Designing a helical minibinder against a RimI-like acetylase

The site on this target, a ribosomal protein S18 acetylase RimI-like enzyme from Actinomycetes, poses a mixed chemical problem. Leucines, prolines and alanines lie among loop backbone groups, several arginines and a glutamate, so a binder has to cover nonpolar surface while accommodating polar and charged neighbors. All structures and binding effects described here are computed, not measured.

Target sequence: MADPGAPGHNGSGHEAVERERGMDVRIRPMRDEDAPDLVRVSLAADTMFADAGVELPPDDPRTLLAHAERVLVAAGTDGRPCGLAATVTVDGLPHLEQIAVDPDHGRRGVGSALLAAVCAEAAARGHERLTLTTFRDLPWNGPWYLARGFAPLPRALWGPELARLWESEAPIRVRPRLVMARRTR

Starting binder sequence: SKEAELARMKREFRRIFRRVERAYRRAYLTDDPELKEEYEKEGDEIAERLAEMRKKIEEKEAE

Folding the sequences together gives this model.
């Protein structure tokens, strides 16, 4: 199972080398030919967790790509993916399974652009909120999402599918984690 | 009408949901343990109210 607060995500776009600029990133739906690049992006992004001393069970990005209902891709000027956002449906709402950004493309804004696109599509489909699970304290996780409109979601408001997903994530709770939600607009 | 009543109930639910978000955001950002606990308690109370409101909305939709 892929972890929405997993690797390389927003932290690399947030804390990455501040090489400014000039990189145009286009957000588009995934195409079948993107799969090898997206696997590489996900695995490269995973290195941030190990570098921070967080040991996670092995995970195959192909499992995420096979189960996601929607994958958006951030493509660089050469048209090749440097980031992804994958969502599924949990309790009838979009649930963000993963944002991953290639650390070599850890420029500011790629993760934010992916999140904005996820929110825009969810809003266009009539959804008012989206949810995710993430590490509470890693700078590219809880704090990053909080700064972008998410807030912790209390258990009283979890539906049964979200509760079940939370229980299934016990093996990855090697550090404190939480459920968060935000409005799509 | 049923539709008008549901719209009112859903609008009220959305307004109150923002209060839950605010309470938990404040709790997350607050370093003072006593104030954090106060915000969490506020959020818990509002969240229970929201859960009850959601049930009522679902019951009304099923009528």
């Amino acid at each position: 199972m892929a972890d929405p607060g997993a690797p390389g995500h927003n932290g690399s776009g947030h804390e990455a080398v501040e090489r400014e600029r000039g990189m145009d990133v286009r957000i588009r739906p995934m195409r079948d030919e993107d799969a090898p690049d997206l696997v590489r992006v996900s695995l490269a992004a995973d290195t941030m967790f190990a570098d921070a001393g967080v040991e996670l069970p092995p995970d195959d990005p192909r499992t995420l790509l096979a189960h996601a209902e929607r994958v958006l891709v951030a493509a660089g000027t050469d048209g090749r993916p440097c980031g992804l956002a994958a969502t599924v449906t949990v309790d009838g709402l979009p649930h963000l399974e993963q944002i991953a950004v290639d650390p070599d493309h850890g420029r500011r804004g790629v993760g934010s652009a992916l999140l904005a696109a996820v929110c825009a599509e969810a809003a266009a489909r009539g959804h008012e909120r989206l949810t995710l699970t993430t590490f509470r304290d890693l700078p590219w996780n809880g704090p990053w999402y909080l700064a972008r409109g998410f807030a912790p979601l209390p258990r009283a408001l979890w539906g049964p599918e979200l509760a079940r997903l939370w229980e299934s994530e016990a093996p990855i709770r090697v550090r404190p984690r939480l459920v968060m939600a935000r409005r799509t607009r | 009408s049923k539709e008008a009543e549901l719209a009112r109930m859903k609008r009220e639910f959305r307004r109150i949901f923002r209060r839950v978000e605010r309470a938990y955001r404040r709790a997350y950002l607050t370093d003072d343990p006593e104030l954090k606990e106060e915000y969490e308690k506020e959020g818990d109370e509002i969240a229970e109210r929201l859960a009850e409101m959601r049930k009522k909305i679902e019951e009304k939709e099923a009528e």

The binder has 63 residues and meets the target with two helices. Each step mutates the template, meaning the best design so far, and is compared with it.

Step 1 is R49E+L50A, in helix 2. The binder's Arg49 has no persistent contact with the target, while its Leu50 rests against target Leu157. The pair likely favors complex formation and is carried forward. Glu49 also makes no lasting contact, Ala50 still meets Leu157, and binder Val20 now reaches that leucine too. A smaller side chain may let the helices settle around Leu157, or the charge reversal may suit an arginine-rich site. The two effects cannot be separated.

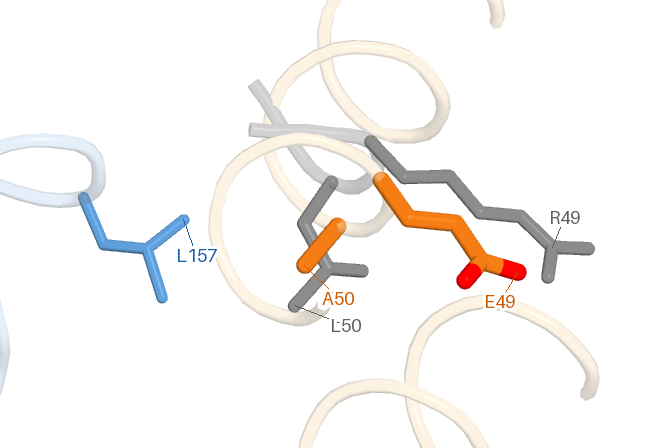
R49E+L50A near target Leu157, with old side chains in gray, new ones in orange and target residues in blue. Here and below, any dashes link polar atoms that lie close in one sampled model; the text counts only contacts that most of the models share.

Step 2 is R25M+A47W. In helix 1, Arg25 lies against target Leu146 and hydrogen bonds to the backbone of Leu146 and Phe150. In helix 2, Ala47 touches target Pro154 and Leu157. The variant is likely to bind far less avidly than the template and is dropped. No reliable bound arrangement emerges. Methionine cannot make arginine's hydrogen bonds, and tryptophan may not fit where alanine sits, so either could be responsible.

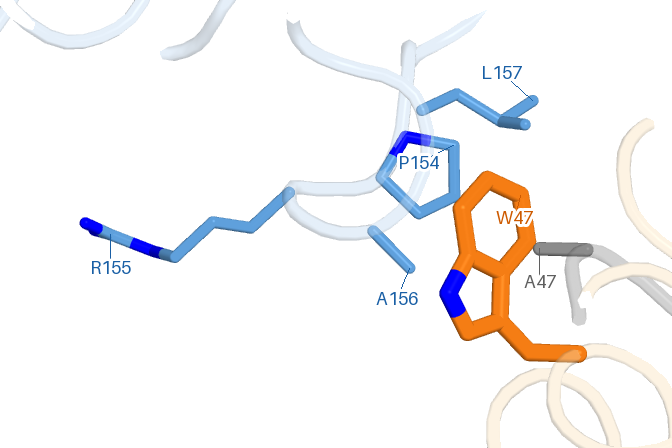
A47W beside target Pro154, Arg155, Ala156 and Leu157.

Step 3 is R14Y, in helix 1. Arg14 leans on target Glu128 and forms a salt bridge with it, but also lies near the like charge of target Arg185. Predicted recognition of the target is poorer, and Arg14 stays. The tyrosine still contacts Glu128 and adds a hydrogen bond to target Arg129. The salt bridge is gone, but a bulky ring may also be awkward among these charged groups, and this step does not tell the explanations apart.

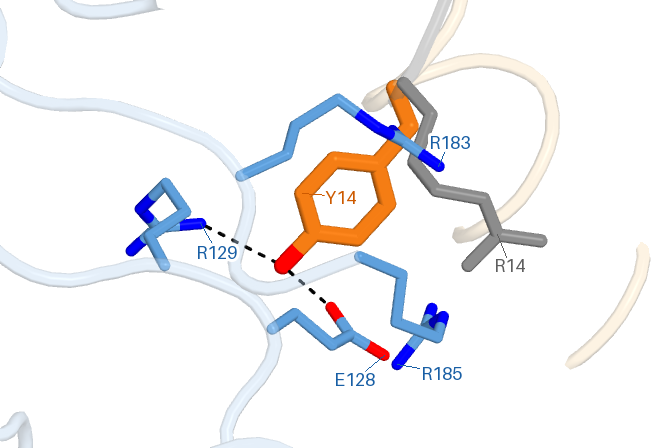
R14Y among target Glu128, Arg129, Arg183 and Arg185.

Step 4 is R54E, in helix 2. Arg54 contacts target Leu157 and hydrogen bonds to its backbone, while sitting close to the positive charge of target Arg129. The modelled interface is plausibly more stable after this mutation, and the variant becomes the template. Glu54 gives up the Leu157 contacts and forms a salt bridge with Arg129. Binder Phe17 and Glu21 also gain contact with target Arg183. Turning a repulsion into an attraction probably outweighs the lost hydrogen bond.

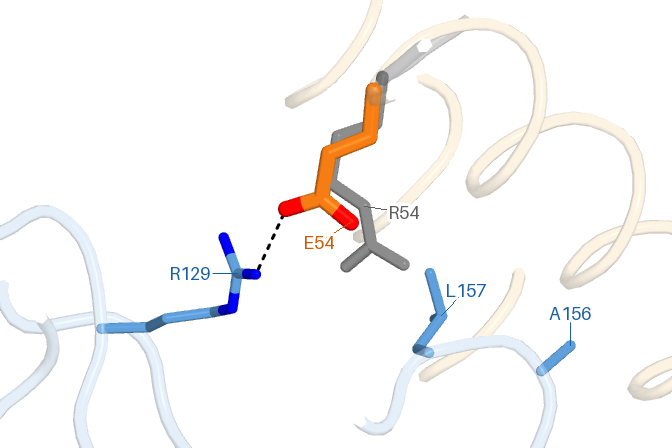
R54E with target Arg129, Ala156 and Leu157.

Step 5 is R18K+A50K. In helix 1, Arg18 lies against target Arg183 despite their like charges, and in helix 2, Ala50 touches target Leu157. Carrying both lysines, the binder is predicted to bind far worse, so the template stands. The modelling cannot place this variant with confidence. Lys50 would put a long, charged side chain against a leucine, which seems the harsher change. However, arginines can stack on one another in a way lysine cannot match, so R18K may contribute.

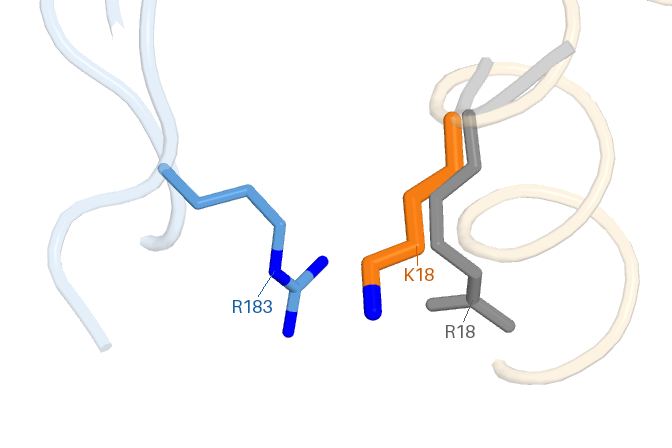
R18K next to target Arg183.

Step 6 is L29I, in helix 1, where Leu29 contacts target Leu146. Set against the template, the variant's computed binding is judged equivalent, and it is not kept. Ile29 only grazes Leu146, while binder Tyr28 gains contact with target Arg136. The exact fit at position 29 seems to matter little, at least between these two isomers.

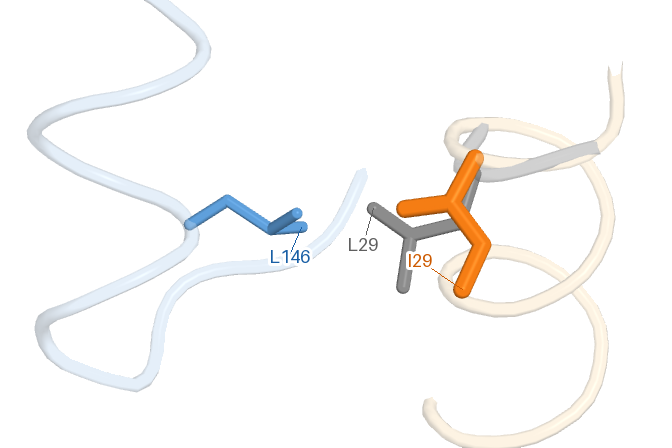
L29I next to target Leu146.

Step 7 is E48R, in helix 2, where Glu48 just brushes target Ala156. The mutation likely leaves complex formation unaffected, and Glu48 is retained. Arginine makes the same marginal contact. With no charged target partner in contact with either residue, reversing the charge probably has little to act on.

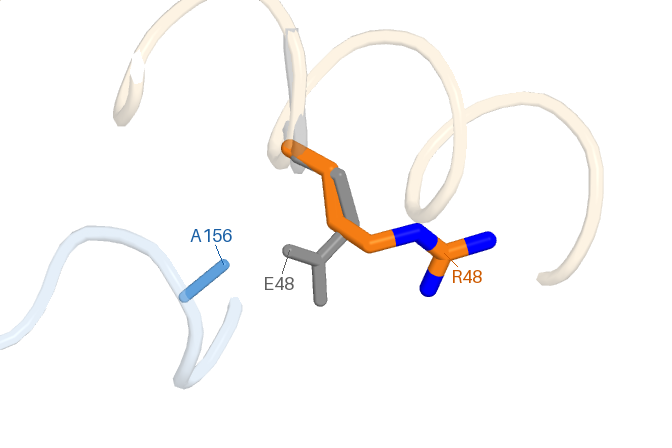
E48R near target Ala156.

Step 8 is E21W, in helix 1. Glu21 contacts target Ala151 and Arg183 and forms a salt bridge with the latter. The variant is likely to bind about as well as the template, which is unchanged. Trp21 lies on target Gly149 and Ala151 and hydrogen bonds to the Gly149 backbone. Binder Arg14 gains contact with target Glu128, and binder Arg18 loses its contact with Arg183. The new interactions may offset the lost ones, or the salt bridge may be worth little to begin with.

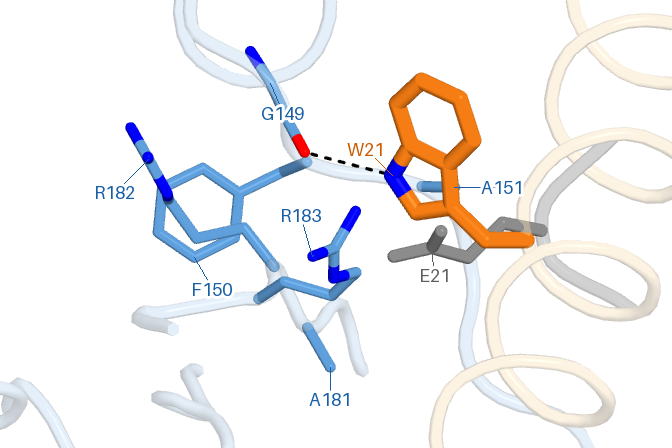
E21W with target Gly149, Phe150, Ala151, Ala181, Arg182 and Arg183.

Step 9 is A50W, at the helix 2 alanine that touches target Leu157. Recognition of the target is predicted to be far poorer, and the mutation is discarded. No dependable binding pose is found. Because this mutation comes alone, it shows that position 50 is sensitive in its own right. The indole ring probably needs more room than Leu157 leaves, which agrees with the results for the pairs containing Ala50 and Lys50.

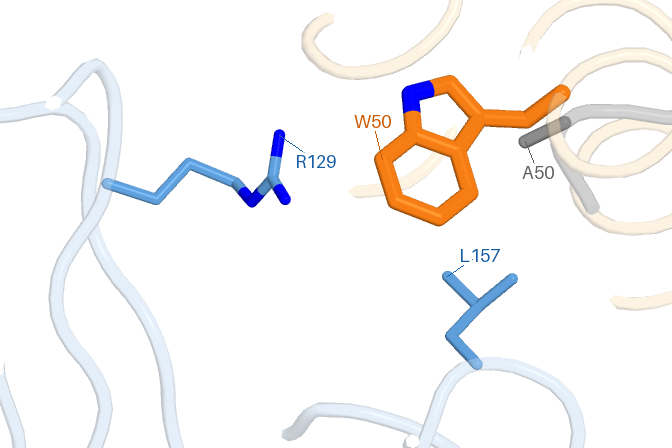
A50W near target Arg129 and Leu157.

Step 10 is Y28G, in helix 1. Tyr28 nestles against target Leu146, Pro152 and Leu178 and hydrogen bonds to the backbone of target Arg136. The modelled interface is plausibly much less stable afterward, so Tyr28 stays. Glycine keeps no regular contact with the target, and neighboring binder Leu29 loses Leu146 as well. Tyrosine likely acts as an anchor, its ring covering nonpolar surface and its hydroxyl reaching a backbone partner. Glycine's flexibility may also weaken the helix.

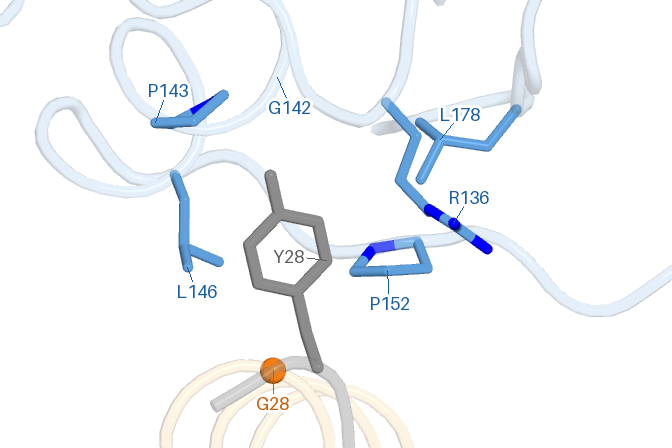
Y28G with target Arg136, Gly142, Pro143, Leu146, Pro152 and Leu178.

Step 11 is Y24M, in helix 1, where Tyr24 rests on target Pro152 and Pro154. With this mutation the binder is expected to bind better, and it becomes the new template. Met24 keeps both proline contacts, while binder Tyr28 gains contact with target Arg136 and binder Glu48 with target Ala156. A slimmer, flexible side chain may follow the prolines more closely and let both helices settle onto the target.

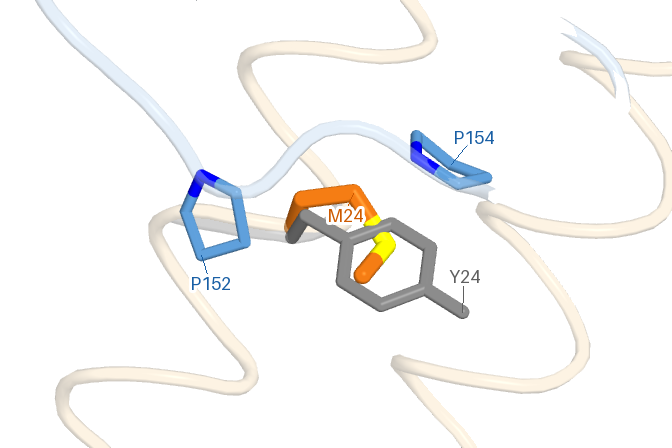
Y24M against target Pro152 and Pro154.

Step 12 is R14D+D44L. Arg14 holds its salt bridge to target Glu128 near target Arg185, and Asp44, in helix 2, only skims target Pro154. The variant's predicted binding is judged equivalent to the template's, and neither mutation is kept. Asp14 makes just a faint contact with target Arg183, Leu44 settles onto Pro154, and binder Glu48 loses target Ala156. The added nonpolar contact could be compensating for a loss at position 14. Alternatively the salt bridge is dispensable, and the result with Tyr14 owes more to the ring itself.

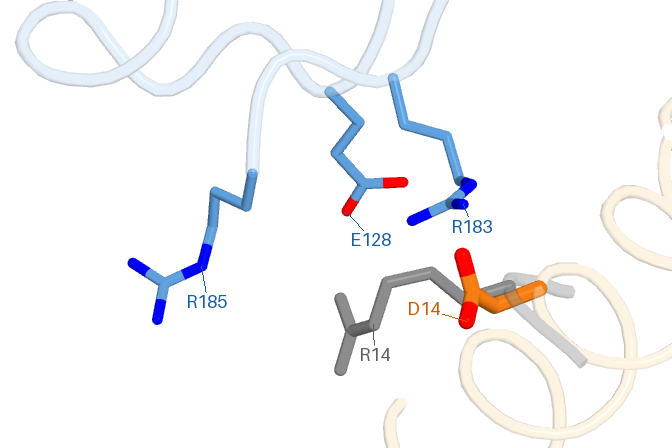
R14D among target Glu128, Arg183 and Arg185.

Step 13 is E48Y, at the helix 2 glutamate that now rests on target Ala156. Complex formation is likely unaffected, and the template remains as it is. Tyr48 contacts the same alanine and finds no further partner. Acidic, basic and aromatic side chains have now behaved alike here, suggesting a tolerant position at the rim of the interface.

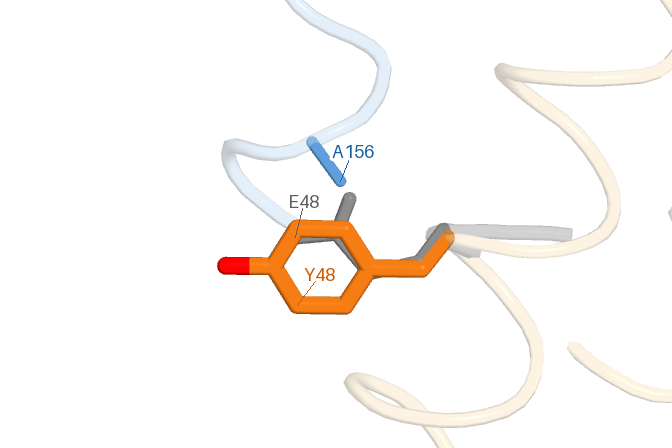
E48Y next to target Ala156.

Step 14 is E21D, which shortens the helix 1 side chain that contacts target Ala151 and forms a salt bridge with target Arg183. The variant is likely to bind about as avidly as the template and is not adopted. Asp21 loses the salt bridge and only brushes target Gly149 and Ala151, and binder Tyr28 loses some contact with target Arg136. Since nothing obvious replaces these interactions, this result and E21W together suggest that the salt bridge contributes little.

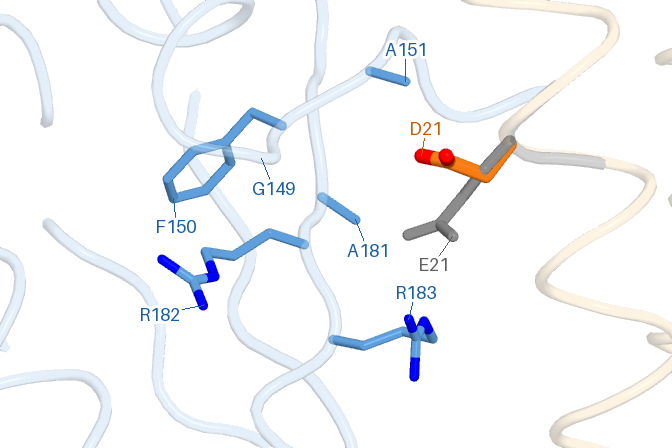
E21D with target Gly149, Phe150, Ala151, Ala181, Arg182 and Arg183.

Step 15 is R14Q+M24S, both in helix 1. Arg14 pairs with target Glu128, and Met24 covers target Pro152 and Pro154. Predicted recognition of the target is intact but no better, so the template is kept. Gln14 is only marginally in touch with Glu128 and target Arg183. Ser24 loses Pro154 but keeps Pro152 and hydrogen bonds to its backbone, while binder Val20 gains contact with target Leu157. These gains may balance the losses. Again a variant manages without the Glu128 salt bridge, though only in the company of a second mutation.

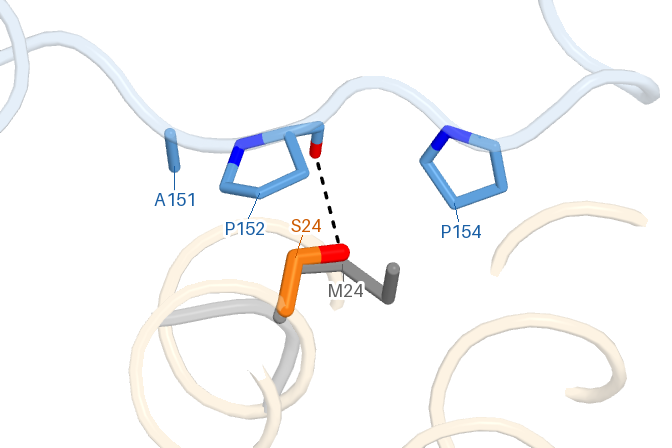
M24S beside target Ala151, Pro152 and Pro154.

Step 16 is D44S+A47V, both in helix 2. Asp44 lightly touches target Pro154, and Ala47 sits against target Pro154 and Leu157. The computed interface is plausibly far less stable, and the pair is dropped. Ser44 has no lasting contact, Val47 keeps Pro154 but loses Leu157, and binder Glu48 loses target Ala156. The branched valine may prop the helix away from the target, which would agree with the pair containing A47W. Neither step tests position 47 alone, so a cost from Ser44 remains possible.

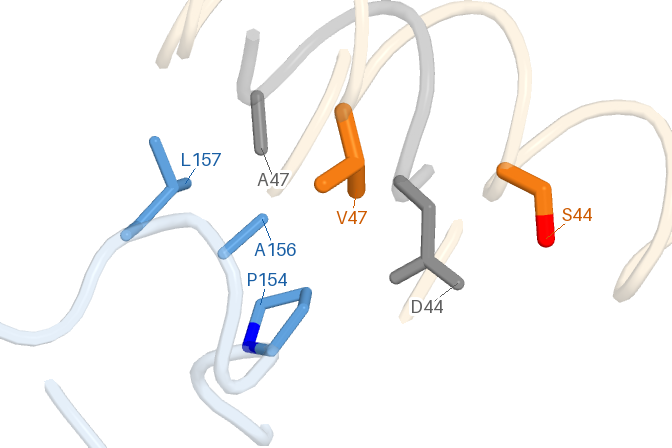
D44S+A47V near target Pro154, Ala156 and Leu157.

The best design is the template from step 11, which carries Y24M+R49E+L50A+R54E. It is predicted to bind far better than the starting design, and its interface is modelled with confidence.

Final binder sequence: SKEAELARMKREFRRIFRRVERAMRRAYLTDDPELKEEYEKEGDEIAEEAAEMEKKIEEKEAE

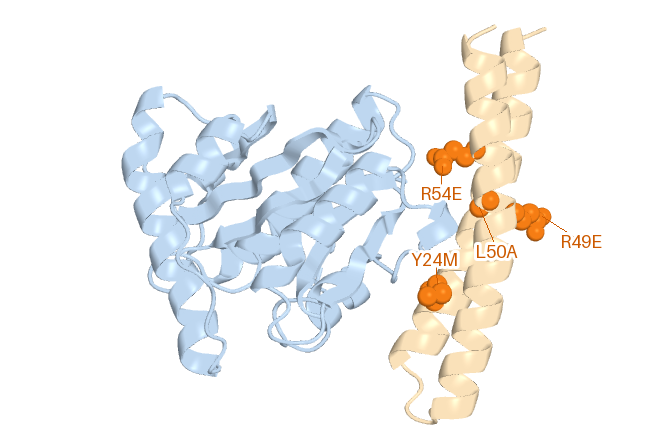
The whole final complex, with the target in pale blue, the binder in pale orange and the side chains that differ from the start as orange spheres.

The predictions favor a binder that fits closely over the target's nonpolar stretch from Leu146 to Leu157. On helix 1, they favor tyrosine at position 28, against target Leu146, Pro152 and Leu178 and bonded to the Arg136 backbone, and methionine over tyrosine at position 24, on the two target prolines. Binder Phe17, never mutated, spans target Arg129, Leu153, Leu157 and Arg183. Binder Arg25, which bonds to the backbone of target Gly149 and Phe150 in the final design, and Arg18 are prudent to keep, though each was changed only as part of a pair.

On helix 2, the predictions favor alanines at positions 47 and 50, facing target Leu157, with firmer evidence for position 50. They also favor glutamate at position 54, opposite target Arg129. Binder positions 21, 29 and 48 tolerate the substitutions tried, and position 14 accepts aspartate or glutamine within pairs. The changes to avoid are bulk at position 50 and probably 47, tyrosine at 14, a positive charge at 54, and removal of the Tyr28 side chain.